The target is a DUF3299 domain-containing protein from Vibrionaceae: MDPFVRFSSMQKYDLYNIMNYIEDKNNPELKTNYEIAIQRFSDSNIDILKLIEQRLEIAKQRNSAQNSINKSLIGKTGRLPGYIVPLEMDGMLVTQFLLVPTAGACVHTPPPPANQIVLVTPKEGIELISLYTPVWIEGELSAGNSKSDVQLSDGIAEVDTAYTMLATSVELYN

The starting design is a 65-residue minibinder: MSKKSEMFFIFMDYKNGKVKLDEVLDELVELYEEVLGEPPLSEEQLVEDLAEWLFNHWLELFEIK

Modelled complex:
């Protein structure tokens, strides 16, 4: 659990001052506010530098996990639930899409990490499905780093993916 | 359907506004315990942990044939 979510406004202000000094330790203007902030956390029995170190290590491990693939799944056939973001059309049929864990990701909200997105090529083009309709996609999961352009109403967003799938079926979740 | 996938769809119904948390809370607590191995300590922890789990572990929902 991230303890910083529950910090008071003063604690968040003190944390901000601590982080600023850590990023620019040769700046004497920041040192006084840093020392005050450390003391206030200490007065509350919080070793804030230890918590910051722990959070940074968790973020490093999370970033490594977000960029790595699960090799035990590669080459396996199975099904994965999610939401569709269309990429390519042939007439009225979707010929390539992203499978994403949250509705409207990449379009209305930021994209998930590359290793939590699958670039899907369906065996046959599929009917366009709402971004908010959950689906099951069945097929063989493969490793493959790609950059895809997602068409937005006001431009194009580039999305990185770490997995691909040749899908044999697309089934609406009801 | 796996318990992880069941948890995914129920949590997403909550996140998408189809249901309120209190309507699915007991079911989500049970699924959280089964998937994560321990009960959540609070409703806030439940929601935060499921969001974090989905953010980092969605590929674990892949059901090998």
């Amino acid at each position: 659990m991230d303890p910083f979510v529950r910090f008071s406004s003063m604690q968040k202000y003190d944390l901000y001052n601590i982080m600023n000094y850590i990023e620019d330790k040769n700046n004497p203007e920041l040192k006084t506010n840093y020392e005050i902030a450390i003391q206030r956390f200490s007065d509350s029995n919080i070793d804030i530098l230890k918590l910051i170190e722990q959070r940074l290590e968790i973020a490093k491990q999370r970033n490594s996990a977000q960029n790595s693939i699960n090799k035990s799944l590669i080459g396996k056939t199975g099904r994965l639930p999610g939401y569709i973001v269309p990429l390519e059309m042939d007439g009225m049929l979707v010929t390539q899409f992203l499978l994403v864990p949250t509705a409207g990701a990449c379009v209305h909200t930021p994209p998930p990490p590359a290793n939590q997105i699958v670039l899907v090529t369906p065996k046959e083009g599929i009917e366009l499905i709402s971004l908010y309709t959950p689906v099951w996609i069945e097929g063989e999961l493969s490793a493959g780093n790609s950059k895809s352009d997602v068409q937005l109403s006001d431009g194009i967003a580039e999305v990185d993916t770490a997995y691909t799938m040749l899908a044999t079926s697309v089934e609406l979740y009801n | 359907m796996s318990k992880k996938s069941e948890m995914f769809f129920i949590f997403m119904d909550y996140k998408n506004g189809k249901v309120k948390l209190d309507e699915v809370l007991d079911e989500l607590v049970e699924l959280y315990e089964e998937v994560l191995g321990e009960p959540p300590l609070s409703e806030e922890q439940l929601v935060e942990d499921l969001a974090e789990w989905l953010f980092n572990h969605w590929l674990e929902l892949f059901e090998i044939k």

The site centers on the target strand from Lys76 to Tyr83. Binder helix 1 lies against target Pro81, Tyr83, Pro101 and Trp136. Helix 3 puts Trp58 among target Leu80, Leu99, Val100 and Val118, beside Gln116, and the binder's tail pairs with the strand through backbone hydrogen bonds. All the structures and outcomes here come from computation, and none has been measured. Each mutant is compared with the baseline, meaning the best design up to that point.

## Mutant 1: F9N/L59I

F9N/L59I is disfavored by the calculation. Binder Phe9 covers target Pro81, Pro134, Trp136 and Tyr173, whereas Asn9 reaches only Tyr173, to which it hydrogen-bonds. Binder Met1 and Ser5 also leave Trp136. Ile59 keeps the contacts of Leu59, so the missing ring is the likelier cause, though the two mutations are not separated here.

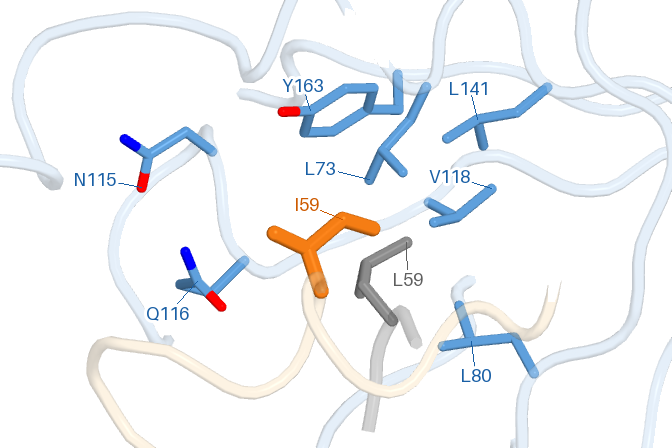
L59I near target Gln116, Leu141 and Tyr163, with the old side chain gray, the new one orange and the target's residues blue. Each close-up shows one of several predicted models, with close polar atoms joined by dashes; the text goes by what most predictions agree on, which may be fewer bonds.

## Mutant 2: F8Y

The calculation favors F8Y, which becomes the baseline. The ring still rests on target Pro81, Gly82 and Pro101, giving up Tyr83 but adding a hydrogen bond to the Pro101 backbone. Tyrosine probably suits this spot because it covers the prolines while offering a hydroxyl to the main chain.

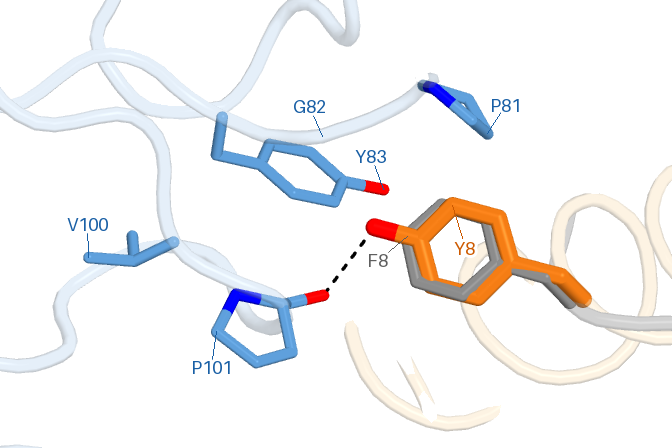
F8Y beside target Pro81, Gly82, Tyr83 and Pro101.

## Mutant 3: M12V/E63D

M12V/E63D comes out disfavored. Binder Val12 keeps target Tyr83 but loses Thr102. Asp63 retains the backbone pairing with target Arg79, without the glutamate's salt bridge or its packing against Arg79 and Trp136. Both side chains are shorter, and lost reach at either could be responsible.

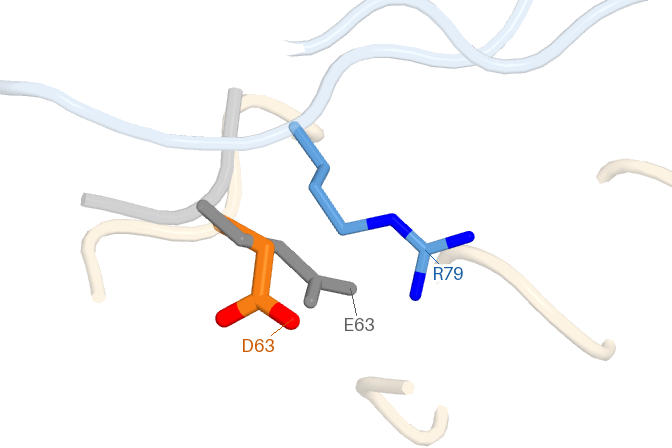
E63D at target Arg79, with the old binder laid onto the new pose.

## Mutant 4: S5Y/E44W

The pair S5Y/E44W is also disfavored. Binder Tyr5 touches target Trp136 as serine does, but binder Met1 and Glu63 lose that contact, perhaps crowded out by the ring. Neither Glu44 nor Trp44 has a lasting partner on the target, so the contacts say little about that mutation.

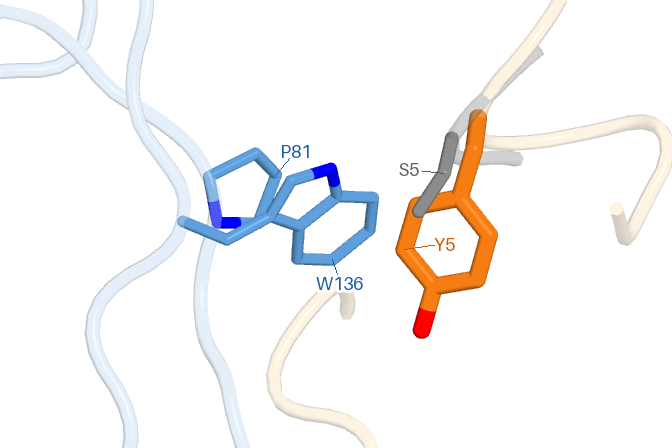
S5Y next to target Pro81 and Trp136.

## Mutant 5: Y8F/E52L/N56L/L59H

Y8F/E52L/N56L/L59H is strongly disfavored by the calculation. Binder Leu52 and Leu56 settle against target Arg62, and His59 turns to target Asn70 and Leu73. Meanwhile, the backbone hydrogen bonds from binder positions 56, 58 and 59 to target Gln116 disappear, as does the Tyr8 bond to Pro101. The new contacts seem a poor trade for this polar network.

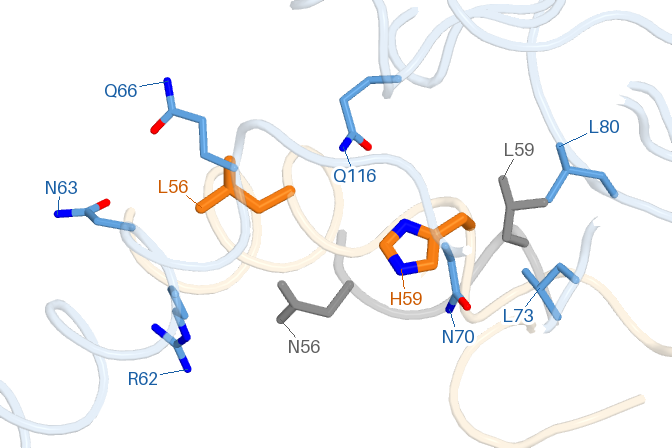
L59H and N56L among target Arg62, Asn70, Leu73 and Gln116.

## Mutant 6: L61N

The calculation heavily disfavors L61N. Asn61 still touches target Pro81, but binder Trp58 and Leu59 lose their backbone hydrogen bonds to target Gln116. A reasonable inference is that a nonpolar side chain at 61 helps seat the whole end of helix 3.

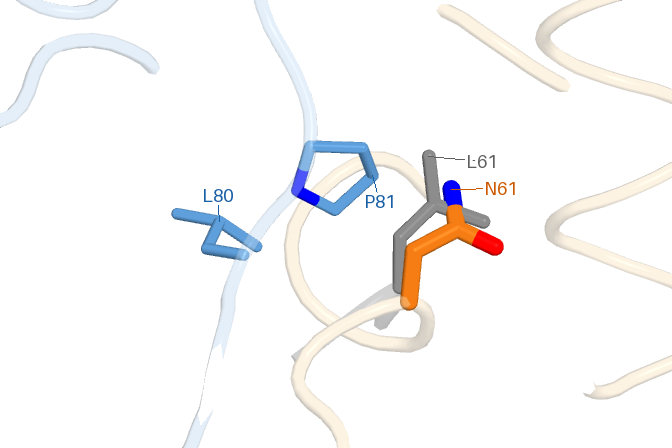
L61N against target Leu80 and Pro81.

## Mutant 7: Y8F/N56Y/H57T/F62Q

Y8F/N56Y/H57T/F62Q is disfavored by a wide margin. The binder cannot be placed reliably, so its new contacts are unknown. In the baseline, Phe62 lies across target Leu73, Leu141 and the strand from Lys76 to Leu80. Polar glutamine would plausibly cover that surface badly, but the other mutations may share the blame.

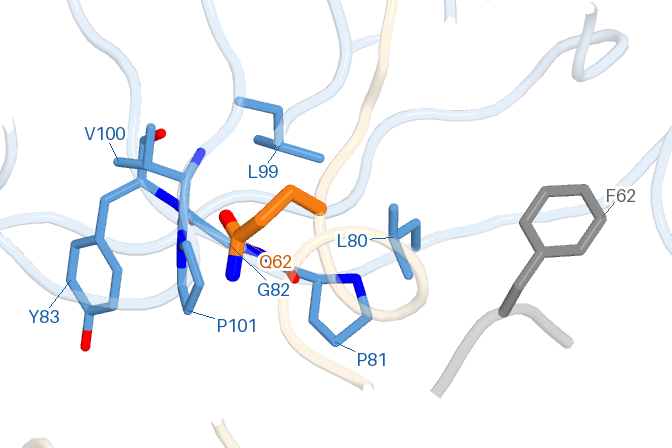
F62Q, with the mutant laid onto the earlier design's pose and target Leu80, Pro81, Tyr83 and Pro101 drawn.

## Mutant 8: L59I/L61I

L59I/L61I is favored, and both mutations enter the baseline. Binder Ile59 keeps target Gln116 and Tyr163 and adds Leu73 and Leu141, while Ile61 stays on Pro81. Moving the branch closer to the backbone may improve the nonpolar fit at 59, although neither mutation is tested alone.

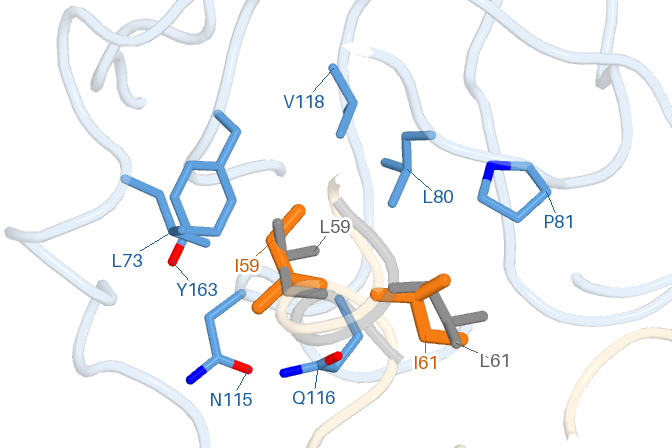
L59I and L61I with target Leu73, Pro81, Gln116 and Tyr163.

## Mutant 9: W58Y

W58Y is about neutral in the calculation, so Trp58 stays. Tyrosine preserves the hydrogen bonds to target Gln116 and the Pro81 backbone. It loses target Leu99, Ile117 and Val118 but adds packing against Pro81, and binder Ile61 picks up Leu80. A smaller aromatic that can still donate a hydrogen bond appears sufficient.

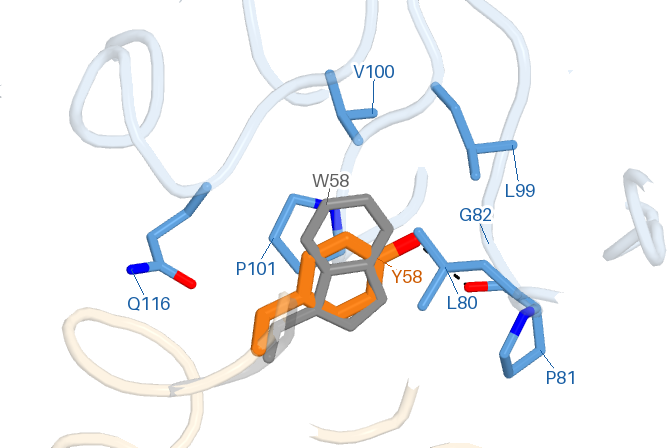
W58Y among target Leu80, Pro81, Leu99, Pro101 and Gln116.

## Mutant 10: S5A

S5A makes little difference and is not kept. Alanine touches target Trp136 just as serine does, which suggests that the hydroxyl is dispensable and either small side chain will do.

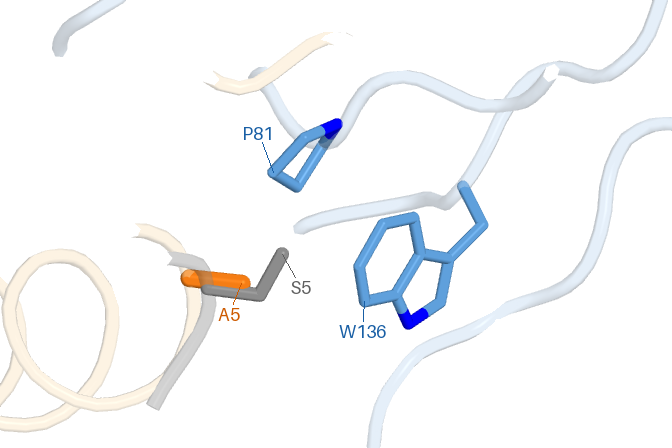
S5A near target Pro81 and Trp136.

## Mutant 11: K18L/E44K/L54I/I61L

The calculation favors K18L/E44K/L54I/I61L, making it the new baseline. Binder Lys44 now touches target Glu23, where a positive charge should be more welcome than glutamate. Ile54 firms up a glancing contact with target Pro101, the restored Leu61 remains on Pro81, and Leu18 has no persistent target contact. Binder Glu38 also comes against target Arg55, and near the like-charged Asp2. No single mutation can be credited.

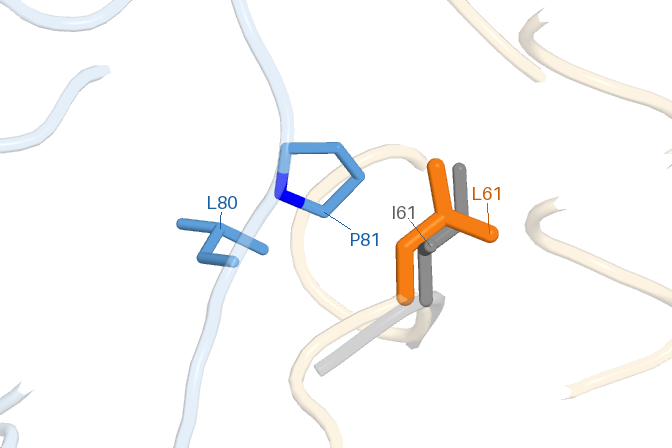
I61L by target Leu80 and Pro81, with the old binder superimposed on the new pose.

## Mutant 12: S42D

S42D is disfavored. Binder Ser42, in the loop before helix 3, touches target Met19 and hydrogen-bonds to Glu23, while aspartate holds neither. Repulsion between the carboxylates is the likely reason. Binder Leu36 and Glu38 also lose hold of target Arg62.

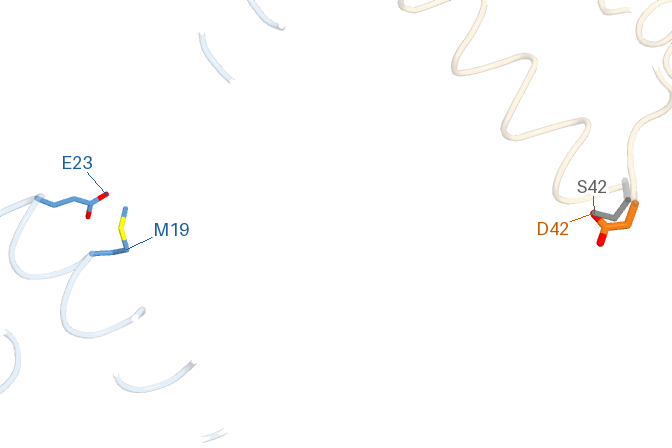
S42D beside target Met19 and Glu23.

## Mutant 13: L36F

With L36F, the result is essentially level and the baseline stands. Either side chain on binder helix 2 leans against target Arg62. Some contacts elsewhere drop out, including the salt bridge from binder Glu38 to that arginine, without an evident net cost.

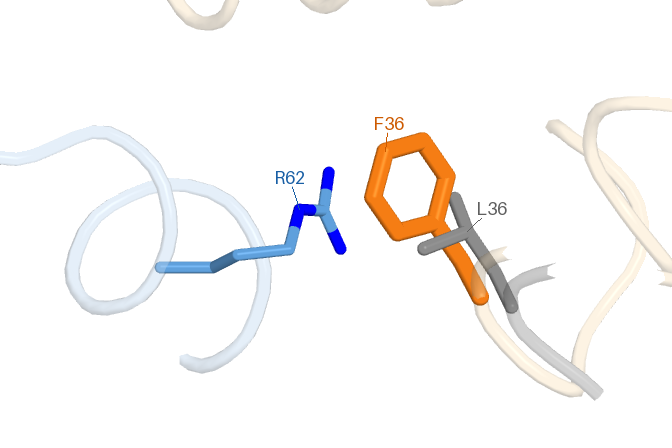
L36F at target Arg62.

## Mutant 14: M12L/F62E

M12L/F62E is sharply disfavored by the calculation, and no trustworthy bound arrangement emerges. Glu62 would put a charge where the binder's ring meets target Leu73, Leu80 and Leu141, which is probably costly and echoes mutant 7. M12L may contribute too, since Met12 contacts target Tyr83 and Thr102.

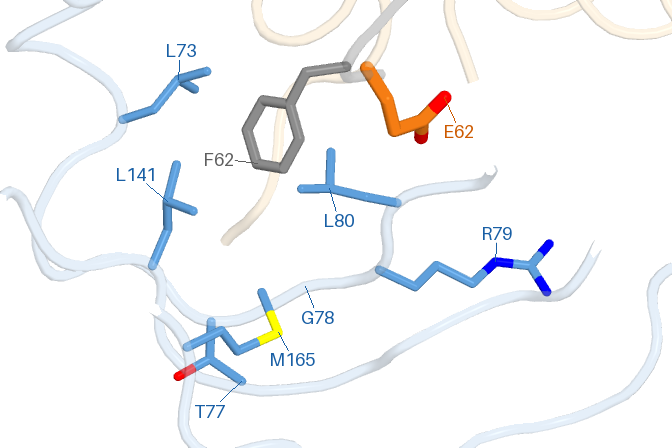
F62E among target Leu73, Gly78, Leu80 and Leu141.

## Mutant 15: L36M

The calculation neither favors nor disfavors L36M, so Leu36 remains. Methionine keeps the contact with target Arg62, though binder Ile54 slips off Pro101. Together with L36F, this suggests that the arginine's aliphatic stem accepts nonpolar partners of various shapes.

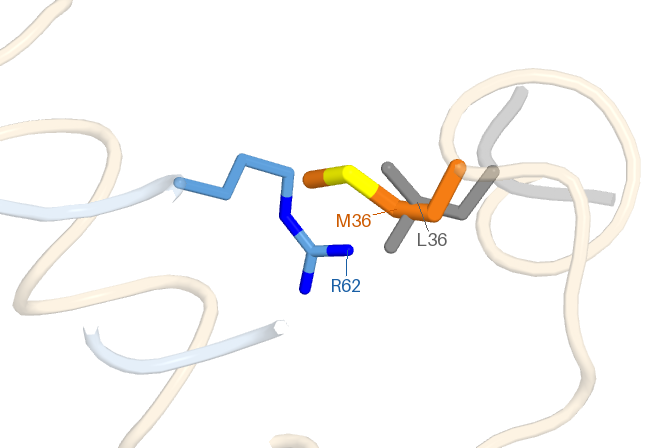
L36M against target Arg62.

## Mutant 16: Y8K/P39E/I59V/E60T

Y8K/P39E/I59V/E60T is strongly disfavored, with a placement too uncertain to read contacts from. Every replaced binder residue has a job in the baseline. Tyr8 hydrogen-bonds to target Pro101, Pro39 rests on Phe4 and Val5, Ile59 meets Leu141 and Tyr163, and Glu60 hydrogen-bonds to Gln66. The cost cannot be divided among them.

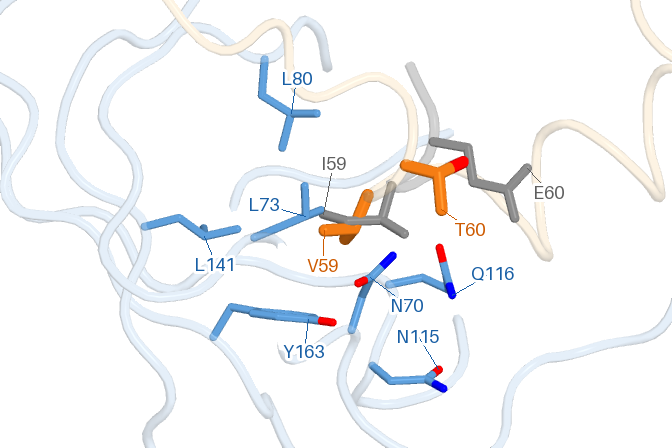
I59V and E60T near target Asn70, Gln116, Leu141 and Tyr163.

## Mutant 17: I64V

I64V roughly ties with the baseline and is not carried forward. Valine in the binder's tail still contacts target Lys76, so isoleucine's extra carbon seems to add little.

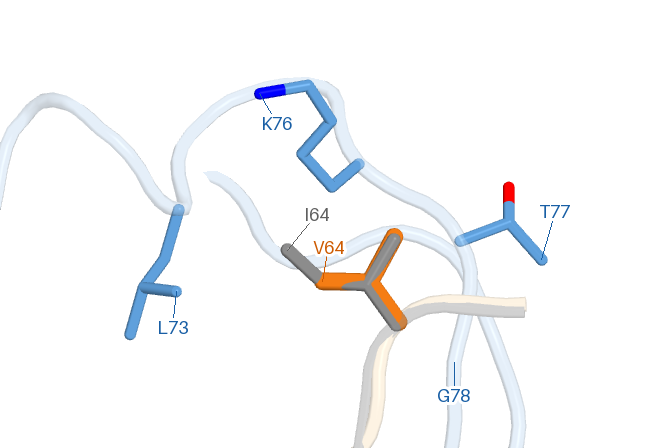
I64V alongside target Leu73, Lys76 and Thr77.

## Mutant 18: N16V

The calculation disfavors N16V. Binder Asn16 hydrogen-bonds to target Tyr83 and touches Tyr132, while valine engages neither. Losing the amide is the simplest explanation, as a valine side chain cannot replace that bond.

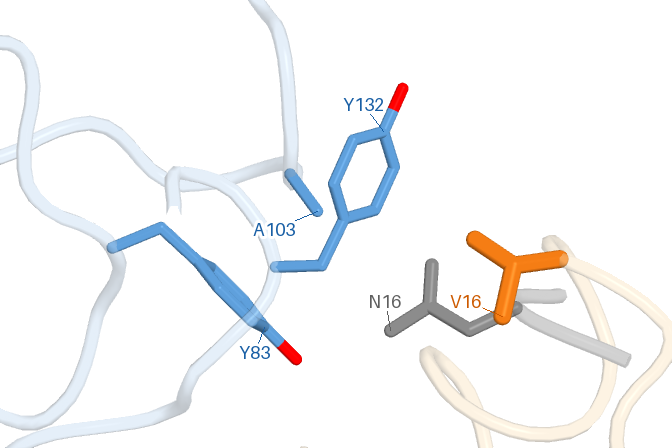
N16V with target Tyr83, Ala103 and Tyr132.

## The best design and what the target wants

The best design overall is mutant 11: MSKKSEMYFIFMDYKNGLVKLDEVLDELVELYEEVLGEPPLSEKQLVEDLAEWIFNHWIELFEIK

It carries F8Y/K18L/E44K/L54I/L59I, with position 61 back at leucine. The calculation strongly favors it over the start, and its interface is predicted with confidence.

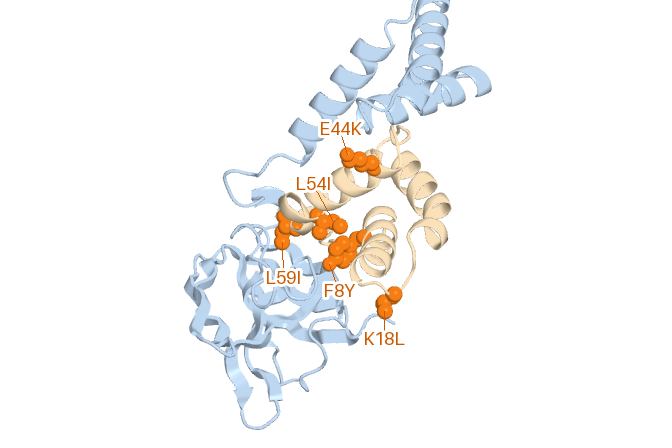
The whole final complex, with the target pale blue, the binder pale orange and the side chains that differ from the start as orange spheres.

The predictions favor a nonpolar core around the end of binder helix 3. That means tryptophan or tyrosine at 58, a branched aliphatic at 59 (isoleucine in the best design), leucine or isoleucine at 61, and phenylalanine at 62. The nearby backbone should keep its hydrogen bonds to target Gln116, with Glu63 reaching target Arg79.

On binder helix 1, they favor tyrosine at 8 for the target's Pro101 backbone and asparagine at 16 for its Tyr83. Phe9 and Met12 look worth keeping, though the evidence for them, as for 59, 62 and 63, comes from combined mutations. Near target Glu23, serine suits binder position 42, and lysine at 44 is plausibly helpful. Binder positions 5, 36 and 64 tolerate conservative swaps.

The predictions argue most directly against asparagine at 61, an acid at 42 and valine at 16. Less directly, they warn against polar replacements for the rings at 9 and 62, bulk at 5, and shorter side chains at 12 and 63.